# Fitting a helical minibinder to a coral laminin G-like domain

How does a helix grip a surface that is partly oily and partly polar? The site considered here, on the laminin G-like domain of an EGF and laminin G domain-containing protein from Acropora millepora, mixes aromatic side chains with charged residues and polar loops. A binder has to cover nonpolar surface while finding partners for any polar groups it shields from water.

The target sequence is: PFTFSSDDSSFVCSVGGLSSANSLSGSFVFRTYKPSGVLLKQVDGGNGFELSYMEMDVQLKVIIRNSETLLNINYQNELTKINKGNWHYVTFNISQTSFELSVGSKRETRTPAVTLPSNFFKDGLTAGGFVGCMNELIINKQKCQPNAGSRIKNVEWSGC

The starting binder, a 64-residue design that presents two helices to the site, is: MSMTHAERLEKMKEDLRELQEMLAYYEREIKNEEATSTFLRIYRLNRRENKAAIRRKRREIRAA

This is the structural model for those sequences.
């Protein structure tokens, strides 16, 4: 498991073959007591994606030439579930035909408005930008492992 | 002004009800036959921690 101790805590991992891939499928688990943060991102030159959470939502943003498509899973009737220290199982997929986001049993799907550019994905991803724990980050069937400089601290974290 | 004893107790009881609702949710999701092994592992962990939290909250309410 990865423990993120501050809003600036993050690591970068490399995923072989992602820069030539037609799609990106990912999954991970996380828990937090904080009201918002960034979970996973890859943004370069106005293209990419960002997974984040806030008070009642988990969101996937897909950005193509600075134009954003947003998938949002809302927990309004379940407000106390996101930042109450329980684990959330997140899966997502970005492909030419669909964008998908799942958190537990909740699911959102969007049809891309435009074609993904060539070389949309890059080999490096940033995990983090939140305070909490993440485990088993898998991208295109490969475990994301931290670079030495990205995995920074043991932190004492109740409920991790 | 800090909370009164009665207000603290009512908050504890509301917390307990929320934990019980979450337990019912996890129990329902664990029975989902389409669930992946990762989903089940995580939801069983959440259920275990949730049950422990229920036991702690009940003790706090009894001691209040």
């Amino acid at each position: 498991p990865f423990t993120f101790s501050s809003d600036d805590s993050s690591f970068v991992c490399s995923v072989g073959g992602l820069s030539s891939a037609n799609s990106l499928s990912g999954s991970f688990v996380f828990r937090t007591y904080k009201p918002s943060g960034v979970l996973l991102k890859q943004v370069d030159g106005g293209n990419g994606f960002e997974l984040s959470y806030m008070e009642m939502d988990v969101q996937l943003k897909v950005i193509i030439r600075n134009s954003e498509t947003l998938l949002n899973i809302n927990y309004q009737n379940e407000l106390t579930k996101i930042n109450k220290g329980n684990w959330h199982y997140v899966t997502f997929n970005i492909s030419q035909t669909s964008f998908e986001l799942s958190v537990g049993s909740k699911r959102e799907t969007r049809t891309p408005a435009v074609t993904l550019p060539s070389n949309f994905f890059k080999d490096g991803l940033t995990a983090g930008g939140f305070v909490g724990c993440m485990n088993e980050l898998i991208i295109n069937k490969q475990k994301c492992q931290p670079n030495a400089g990205s995995r920074i601290k043991n932190v004492e974290w109740s409920g991790c | 002004m800090s909370m009164t004893h009665a207000e603290r107790l009512e908050k504890m009881k509301e917390d307990l009800r929320e934990l019980q609702e979450m337990l019912a949710y996890y129990e329902r999701e664990i029975k989902n036959e389409e669930a992946t092994s990762t989903f089940l592992r995580i939801y069983r962990l959440n259920r275990r921690e949730n049950k422990a939290a229920i036991r702690r909250k009940r003790r706090e309410i009894r001691a209040a």

All structures and outcomes here come from computation, and no affinity has been measured. Each mutant is compared with the baseline, meaning the best design up to that point.

At the start, helix 2 of the binder lies across target V29, W87, Y89 and G104 and forms a salt bridge with target R31. Helix 1 makes hydrogen bonds to target N86 and S105. Mutations always refer to the binder.

## Helix 1 and the target's loops

The first mutant combines Y25K in helix 1 with L45M in helix 2. Binder Y25 has no steady contact with the target, while L45 packs against target W87. In our computational screen, the pair is predicted to weaken binding, so the baseline stays. K25 forms a salt bridge with target E78, and M45 still rests on the tryptophan. A new ion pair is evidently no guarantee of a gain, perhaps because exposed charges are already well served by water, but either mutation could be responsible.

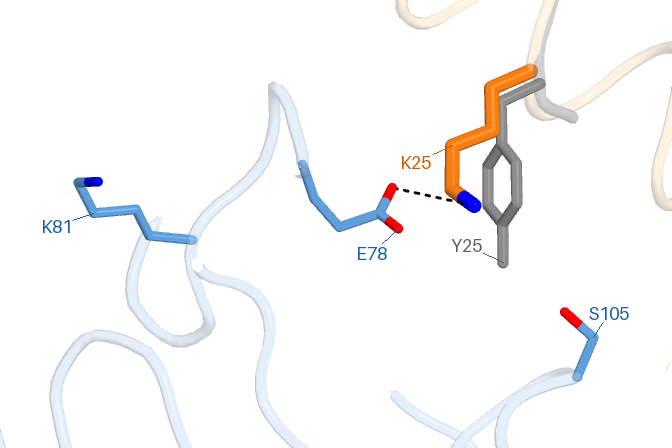
Y25K is shown with target E78, K81 and S105, with the old side chain in gray, the new one in orange and the target's residues in blue. Throughout, dashed lines are the polar contacts of just the one model drawn; the text goes by what most predictions agree on, which may be fewer bonds.

E21Q removes the charge from a helix 1 glutamate that makes no lasting contact. All told, the E21Q variant is expected to bind the target about as well as the baseline, and it is not kept. The glutamine only grazes target L79. With similar size and little to touch, acid and amide seem interchangeable here.

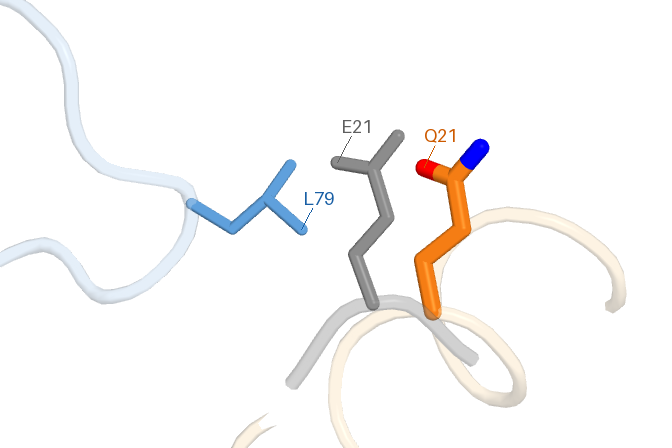
E21Q is shown beside target L79.

Next come E18D and L19R, at neighboring helix 1 positions that both lack a steady target contact. Their predicted effect on binding, judged against the baseline, is an improvement, and both are carried forward. D18 remains out of contact, but R19 makes a hydrogen bond to the backbone of target K84. Binder M22 now packs on K84 too, and binder Y26 and N46 pack on target N86. Arginine can reach far and donate hydrogen bonds, which leucine cannot do, so it may anchor the helix to this loop. Because the mutations arrive together, neither can be given the credit alone.

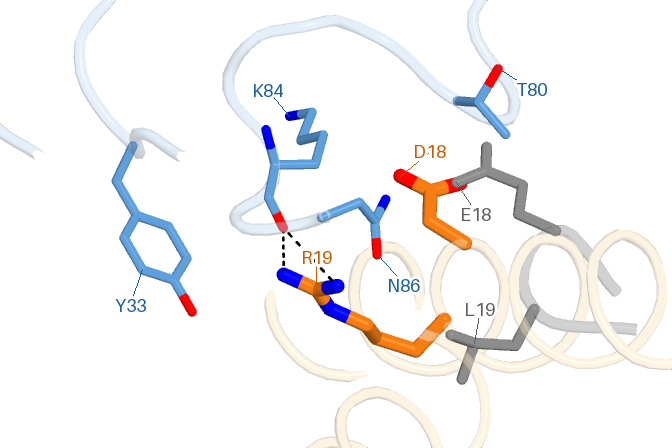
L19R and E18D are shown with target Y33, T80, K84 and N86.

## Helix 2 around target W87 and G104

L45N replaces the leucine that packs on target W87 with a smaller, polar residue. If we introduce L45N, the prediction is tighter binding, and this mutant becomes the baseline. N45 only brushes the tryptophan. Elsewhere, binder Y25 gains packing on target E78 and binder E29 hydrogen-bonds to target S105, while binder Y26 comes off target T80 and binder F39 comes off target Y89. The leucine's packing is apparently dispensable, and a smaller side chain may let the helices settle more favorably.

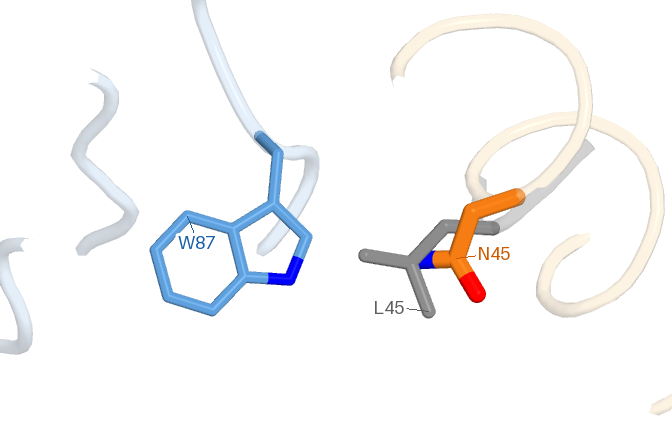
L45N is shown next to target W87.

F39L and N46L are made together. Binder F39 packs on target G104 and S105, while N46 packs on target N86 and W87 and hydrogen-bonds to the W87 backbone. The calculations predict that this pair weakens binding greatly, and it is dropped. No reliable bound arrangement emerges, so there are no new contacts to read. Leucine's side chain cannot make the asparagine's hydrogen bond, which is a plausible cause, though this mutant alone cannot separate the two changes.

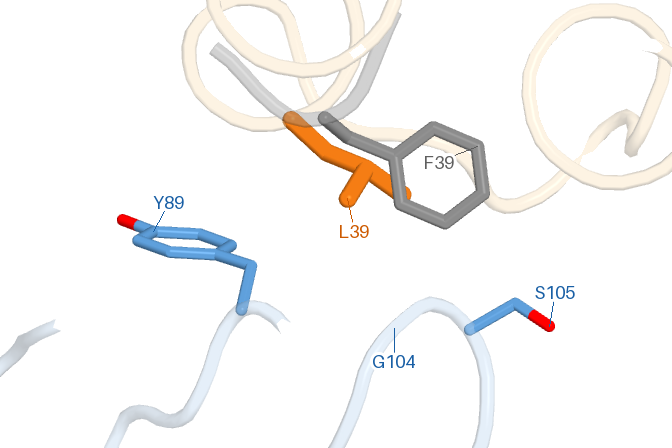
F39L is shown with target Y89, G104 and S105.

Another mutant pairs E29Y with Y43T. Binder E29 hydrogen-bonds to target S105, and Y43 lightly touches target W87 and G104. All told, this variant is predicted to bind much more weakly, and the baseline holds. Y29 only skims S105, and T43 has no steady contact. Binder Y25 gains packing on target L79 and Y26 a hydrogen bond to target N86, but binder F39 leaves S105 and N50 loses its hydrogen bond to N86. Adding a ring on one helix while removing one from the other may upset how they sit together on the target.

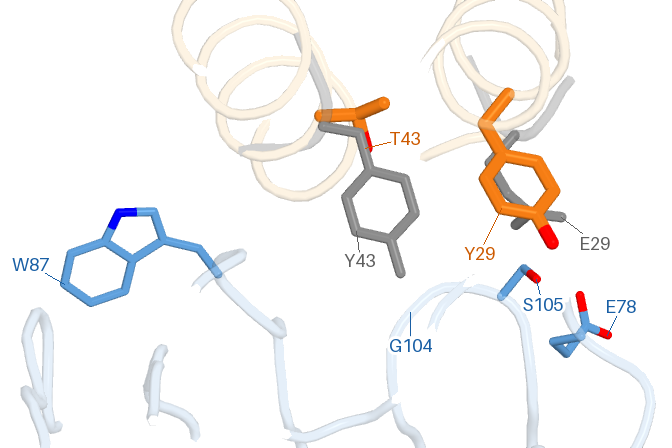
E29Y and Y43T are shown with target E78, W87, G104 and S105.

## The salt bridges and the N86 loop

E49Q swaps the glutamate that forms a salt bridge with target R31 for its neutral amide. The computed effect on binding, relative to the baseline, is a large reduction, so E49 stays. Q49 holds no steady contact, and the whole binder shifts. Binder R19 and M22 lose target K84, and E21 loses target L79. New contacts, including hydrogen bonds from binder Y26 and E29 to the backbones of target W87 and S105, do not compensate. Since glutamine nearly matches glutamate in shape, the charge probably helps hold the binder in register.

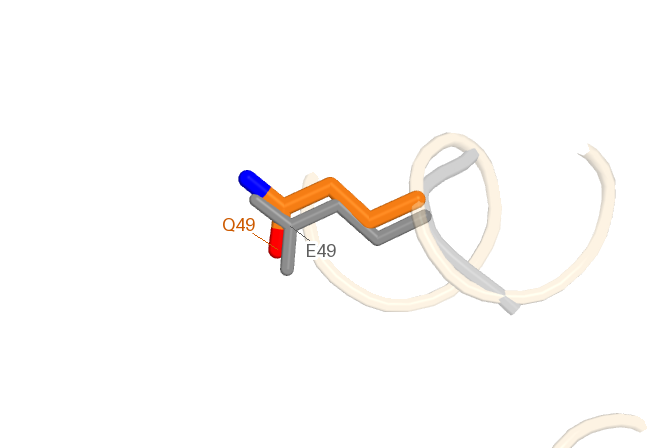
E49Q is shown with the old binder laid onto the new pose, and no target residue is near enough to be drawn.

Y26E and T38F alter one residue on each helix. Binder Y26 packs on target N86, and T38 packs on target Y89. With both introduced, we can expect far looser binding, and neither is kept. The model finds no convincing placement for this binder. Glutamate may be a poor substitute for a ring lying against the loop, phenylalanine may be too large for the threonine's space, or both may be true.

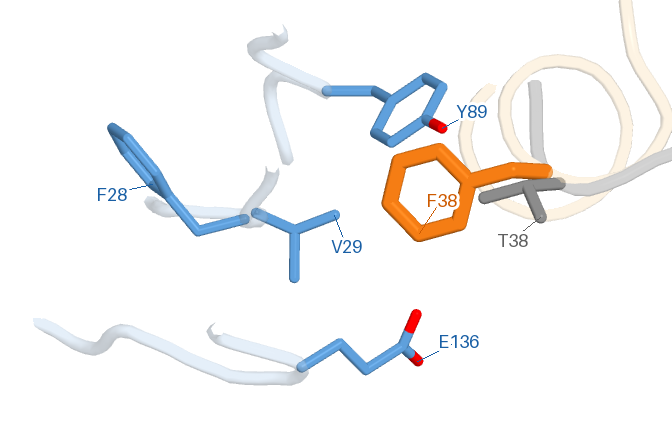
T38F is shown on the earlier design's pose, with target F28, V29, Y89 and E136.

R41Y and E49Y put tyrosines in place of two charged residues. Binder R41 forms a salt bridge with target E136, as E49 does with target R31. In our screen, the pair is predicted to weaken binding, and it is set aside. Y41 scarcely reaches E136, whereas Y49 packs on target R31 and G85 and hydrogen-bonds to target Y33. Binder F39 regains target Y89, but Y25 loses target E78 and E29 loses its bond to target S105. The drop is smaller than with E49Q, so the tyrosine's contacts may partly replace the ion pair, although the change at position 41 clouds the comparison.

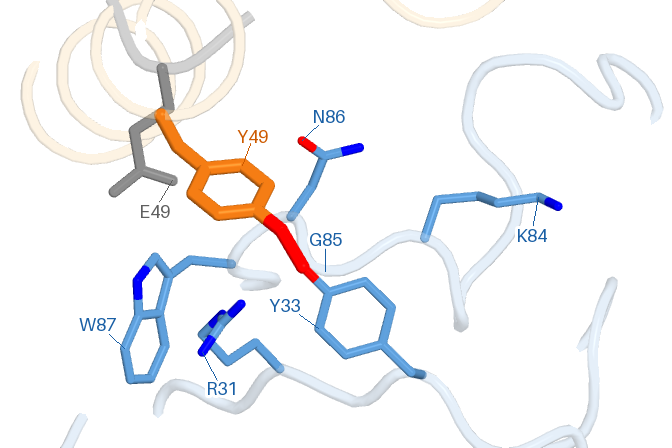
E49Y is shown among target R31, Y33, K84, G85, N86 and W87.

Y26L exchanges the ring that packs on target N86 for a branched aliphatic side chain. On balance, the Y26L variant is expected to bind more weakly, so the tyrosine remains. L26 makes only glancing contact with N86. Binder M22 moves onto N86 and Y25 engages target Y75, but the hydrogen bonds from binder R19 to target K84 and from binder N50 to N86 disappear. Together with the Y26E mutant, this suggests that a broad, flat ring helps seat the binder against this loop.

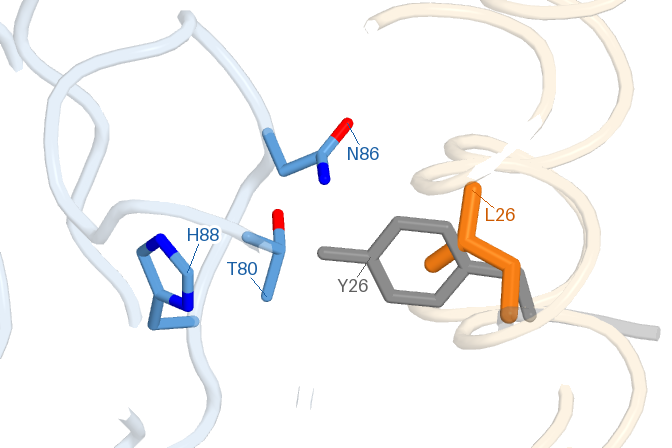
Y26L is shown with target T80, N86 and H88.

## The binder's turn and target Y89

S37K changes a serine at the start of helix 2 that has no steady target contact. Its predicted effect, judged against the baseline, is a large reduction in binding, and it is not adopted. K37 makes no steady contact either, so the contacts do not explain the result.

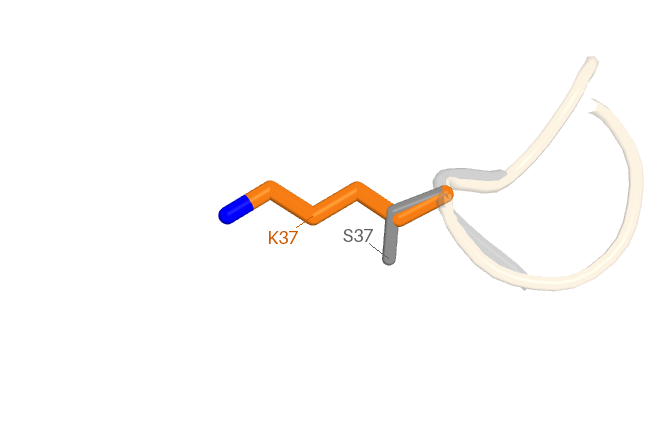
S37K is shown with no target residue close enough to be drawn.

R28Y and T36I modify two residues at the edge of the site. Binder R28, in helix 1, grazes target L79, and T36, in the connecting loop, grazes target Y89. If we make both changes, the model predicts much looser binding, and the baseline is retained. It cannot place the mutant with confidence. Such light contacts say little about why, though losing the threonine's hydroxyl could disturb the turn into helix 2.

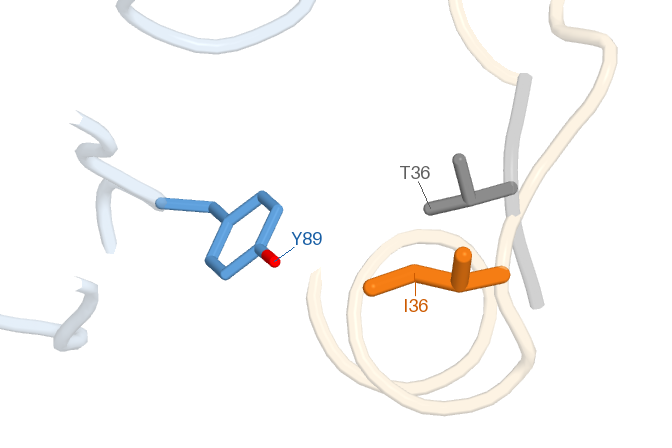
T36I is shown beside target Y89.

F39L now appears alone, replacing the phenylalanine that packs on target G104 and S105. In the screen, F39L is predicted to strengthen binding, and it joins the baseline. L39 packs on target Y89 and G104, binder Y43 gains a hydrogen bond to the backbone of target S105, and binder Y25 packs on target L79. Glycine has no side chain, so a compact leucine may let the helix nestle closer there. The result also points to N46L, alone or in combination, as the likely source of the earlier double mutant's large loss.

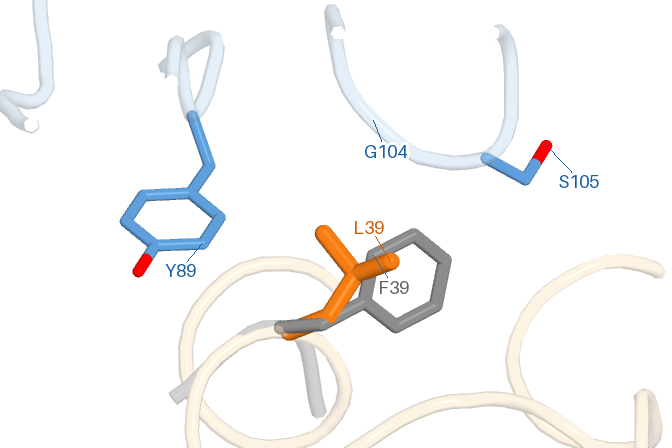
F39L is shown on its own with target Y89, G104 and S105.

## Target S105 and the binder's outer positions

H5P and E29M both fall in helix 1. Binder H5 has no steady target contact, and E29 hydrogen-bonds to target S105. All told, this variant is predicted to bind about the same, and the baseline is unchanged. P5 stays out of contact, and M29 only brushes S105. Binder Y43 hydrogen-bonds to S105, while Y26 packs on and hydrogen-bonds to target T80. These gains may offset the glutamate's lost bond.

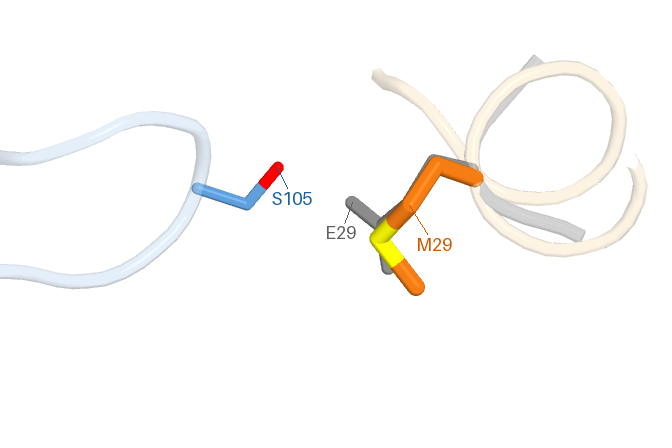
E29M, from the mutant that includes H5P, is shown with target S105.

E29M is then paired with S37K, again replacing the glutamate bonded to target S105 and the serine that lacks a steady contact. The computed effect on binding is roughly neutral, and neither mutation is kept. M29 grazes S105, and K37 remains out of contact. Binder Y26 packs on target T80, R28 forms a salt bridge with target E78, and Y43 hydrogen-bonds to S105. The large penalty of S37K alone does not recur. Both F39L and E29M distinguish this mutant from that one, so the effect may depend on context.

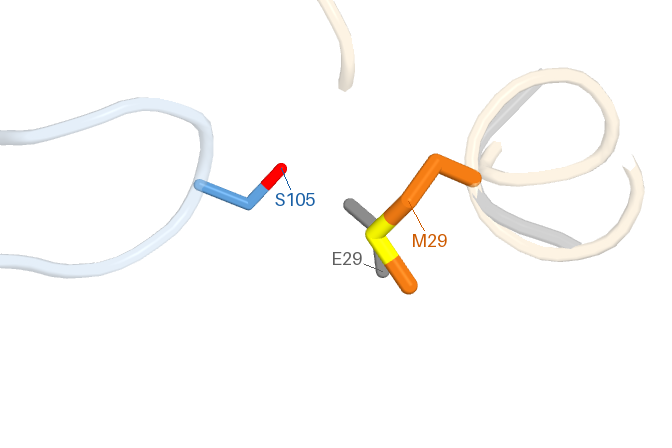
E29M, from the mutant that includes S37K, is shown with target S105.

K57R trades one positive side chain for another at a helix 2 position with no steady target contact. With K57R in place, we expect looser binding, so the lysine stays. R57 also lacks a steady contact, and binder Y25 loses its packing on target L79. No direct contact accounts for that distant change.

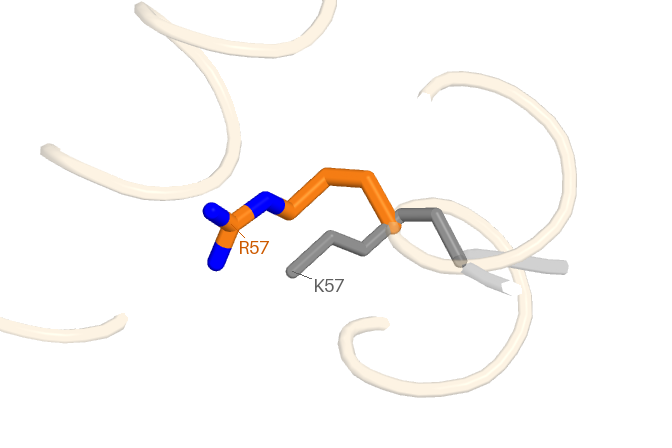
K57R is shown with no target residue within drawing range.

## The interface as a whole

The best design carries E18D, L19R, F39L and L45N. It is predicted to bind far better than the starting design, and its interface is modelled with confidence.

Its sequence is: MSMTHAERLEKMKEDLRDRQEMLAYYEREIKNEEATSTLLRIYRNNRRENKAAIRRKRREIRAA

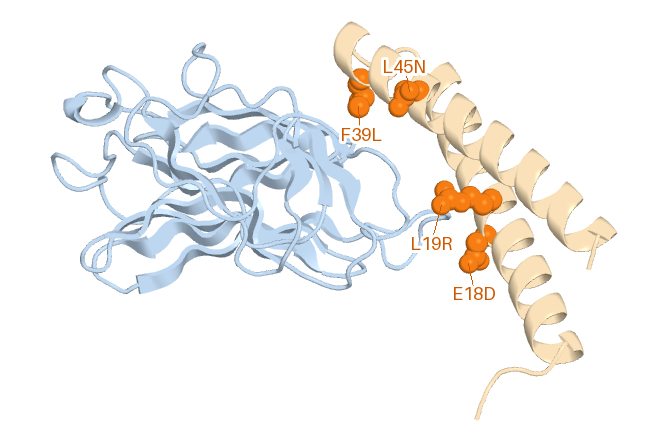
The final complex is shown with the target in pale blue, the binder in pale orange and the side chains that differ from the start as orange spheres.

On helix 2, the predictions favor compact side chains over the target's strands and aromatic residues. Binder T38 and L39 lie on target Y89, L39 also covers target G104, and I42 packs on target V29, W87 and Y89. Leucine is preferred to phenylalanine at position 39, and asparagine to leucine at position 45.

Polar partners surround this patch. The clearest preference is for a negative charge at binder position 49, facing target R31. The favored design also pairs binder R41 with target E136, and uses hydrogen bonds from binder N46 to the target W87 backbone, N50 to target N86 and Y43 to the target S105 backbone, though none of these is tested in isolation. On helix 1, it keeps a tyrosine at position 26 against target N86 and an arginine at position 19 reaching the target K84 backbone, while E21, M22 and Y25 cover target E78, L79, T80 and K84. Position 21 tolerates glutamine, and position 29 tolerates methionine in the pairs tried.

The predictions argue against neutralizing E49 or replacing the ring of Y26. More tentatively, they disfavor removing the hydrogen bond of N46 and adding bulk at positions 36 and 38. Even positions that never touch the target, such as 37 and 57, should not be assumed free to change.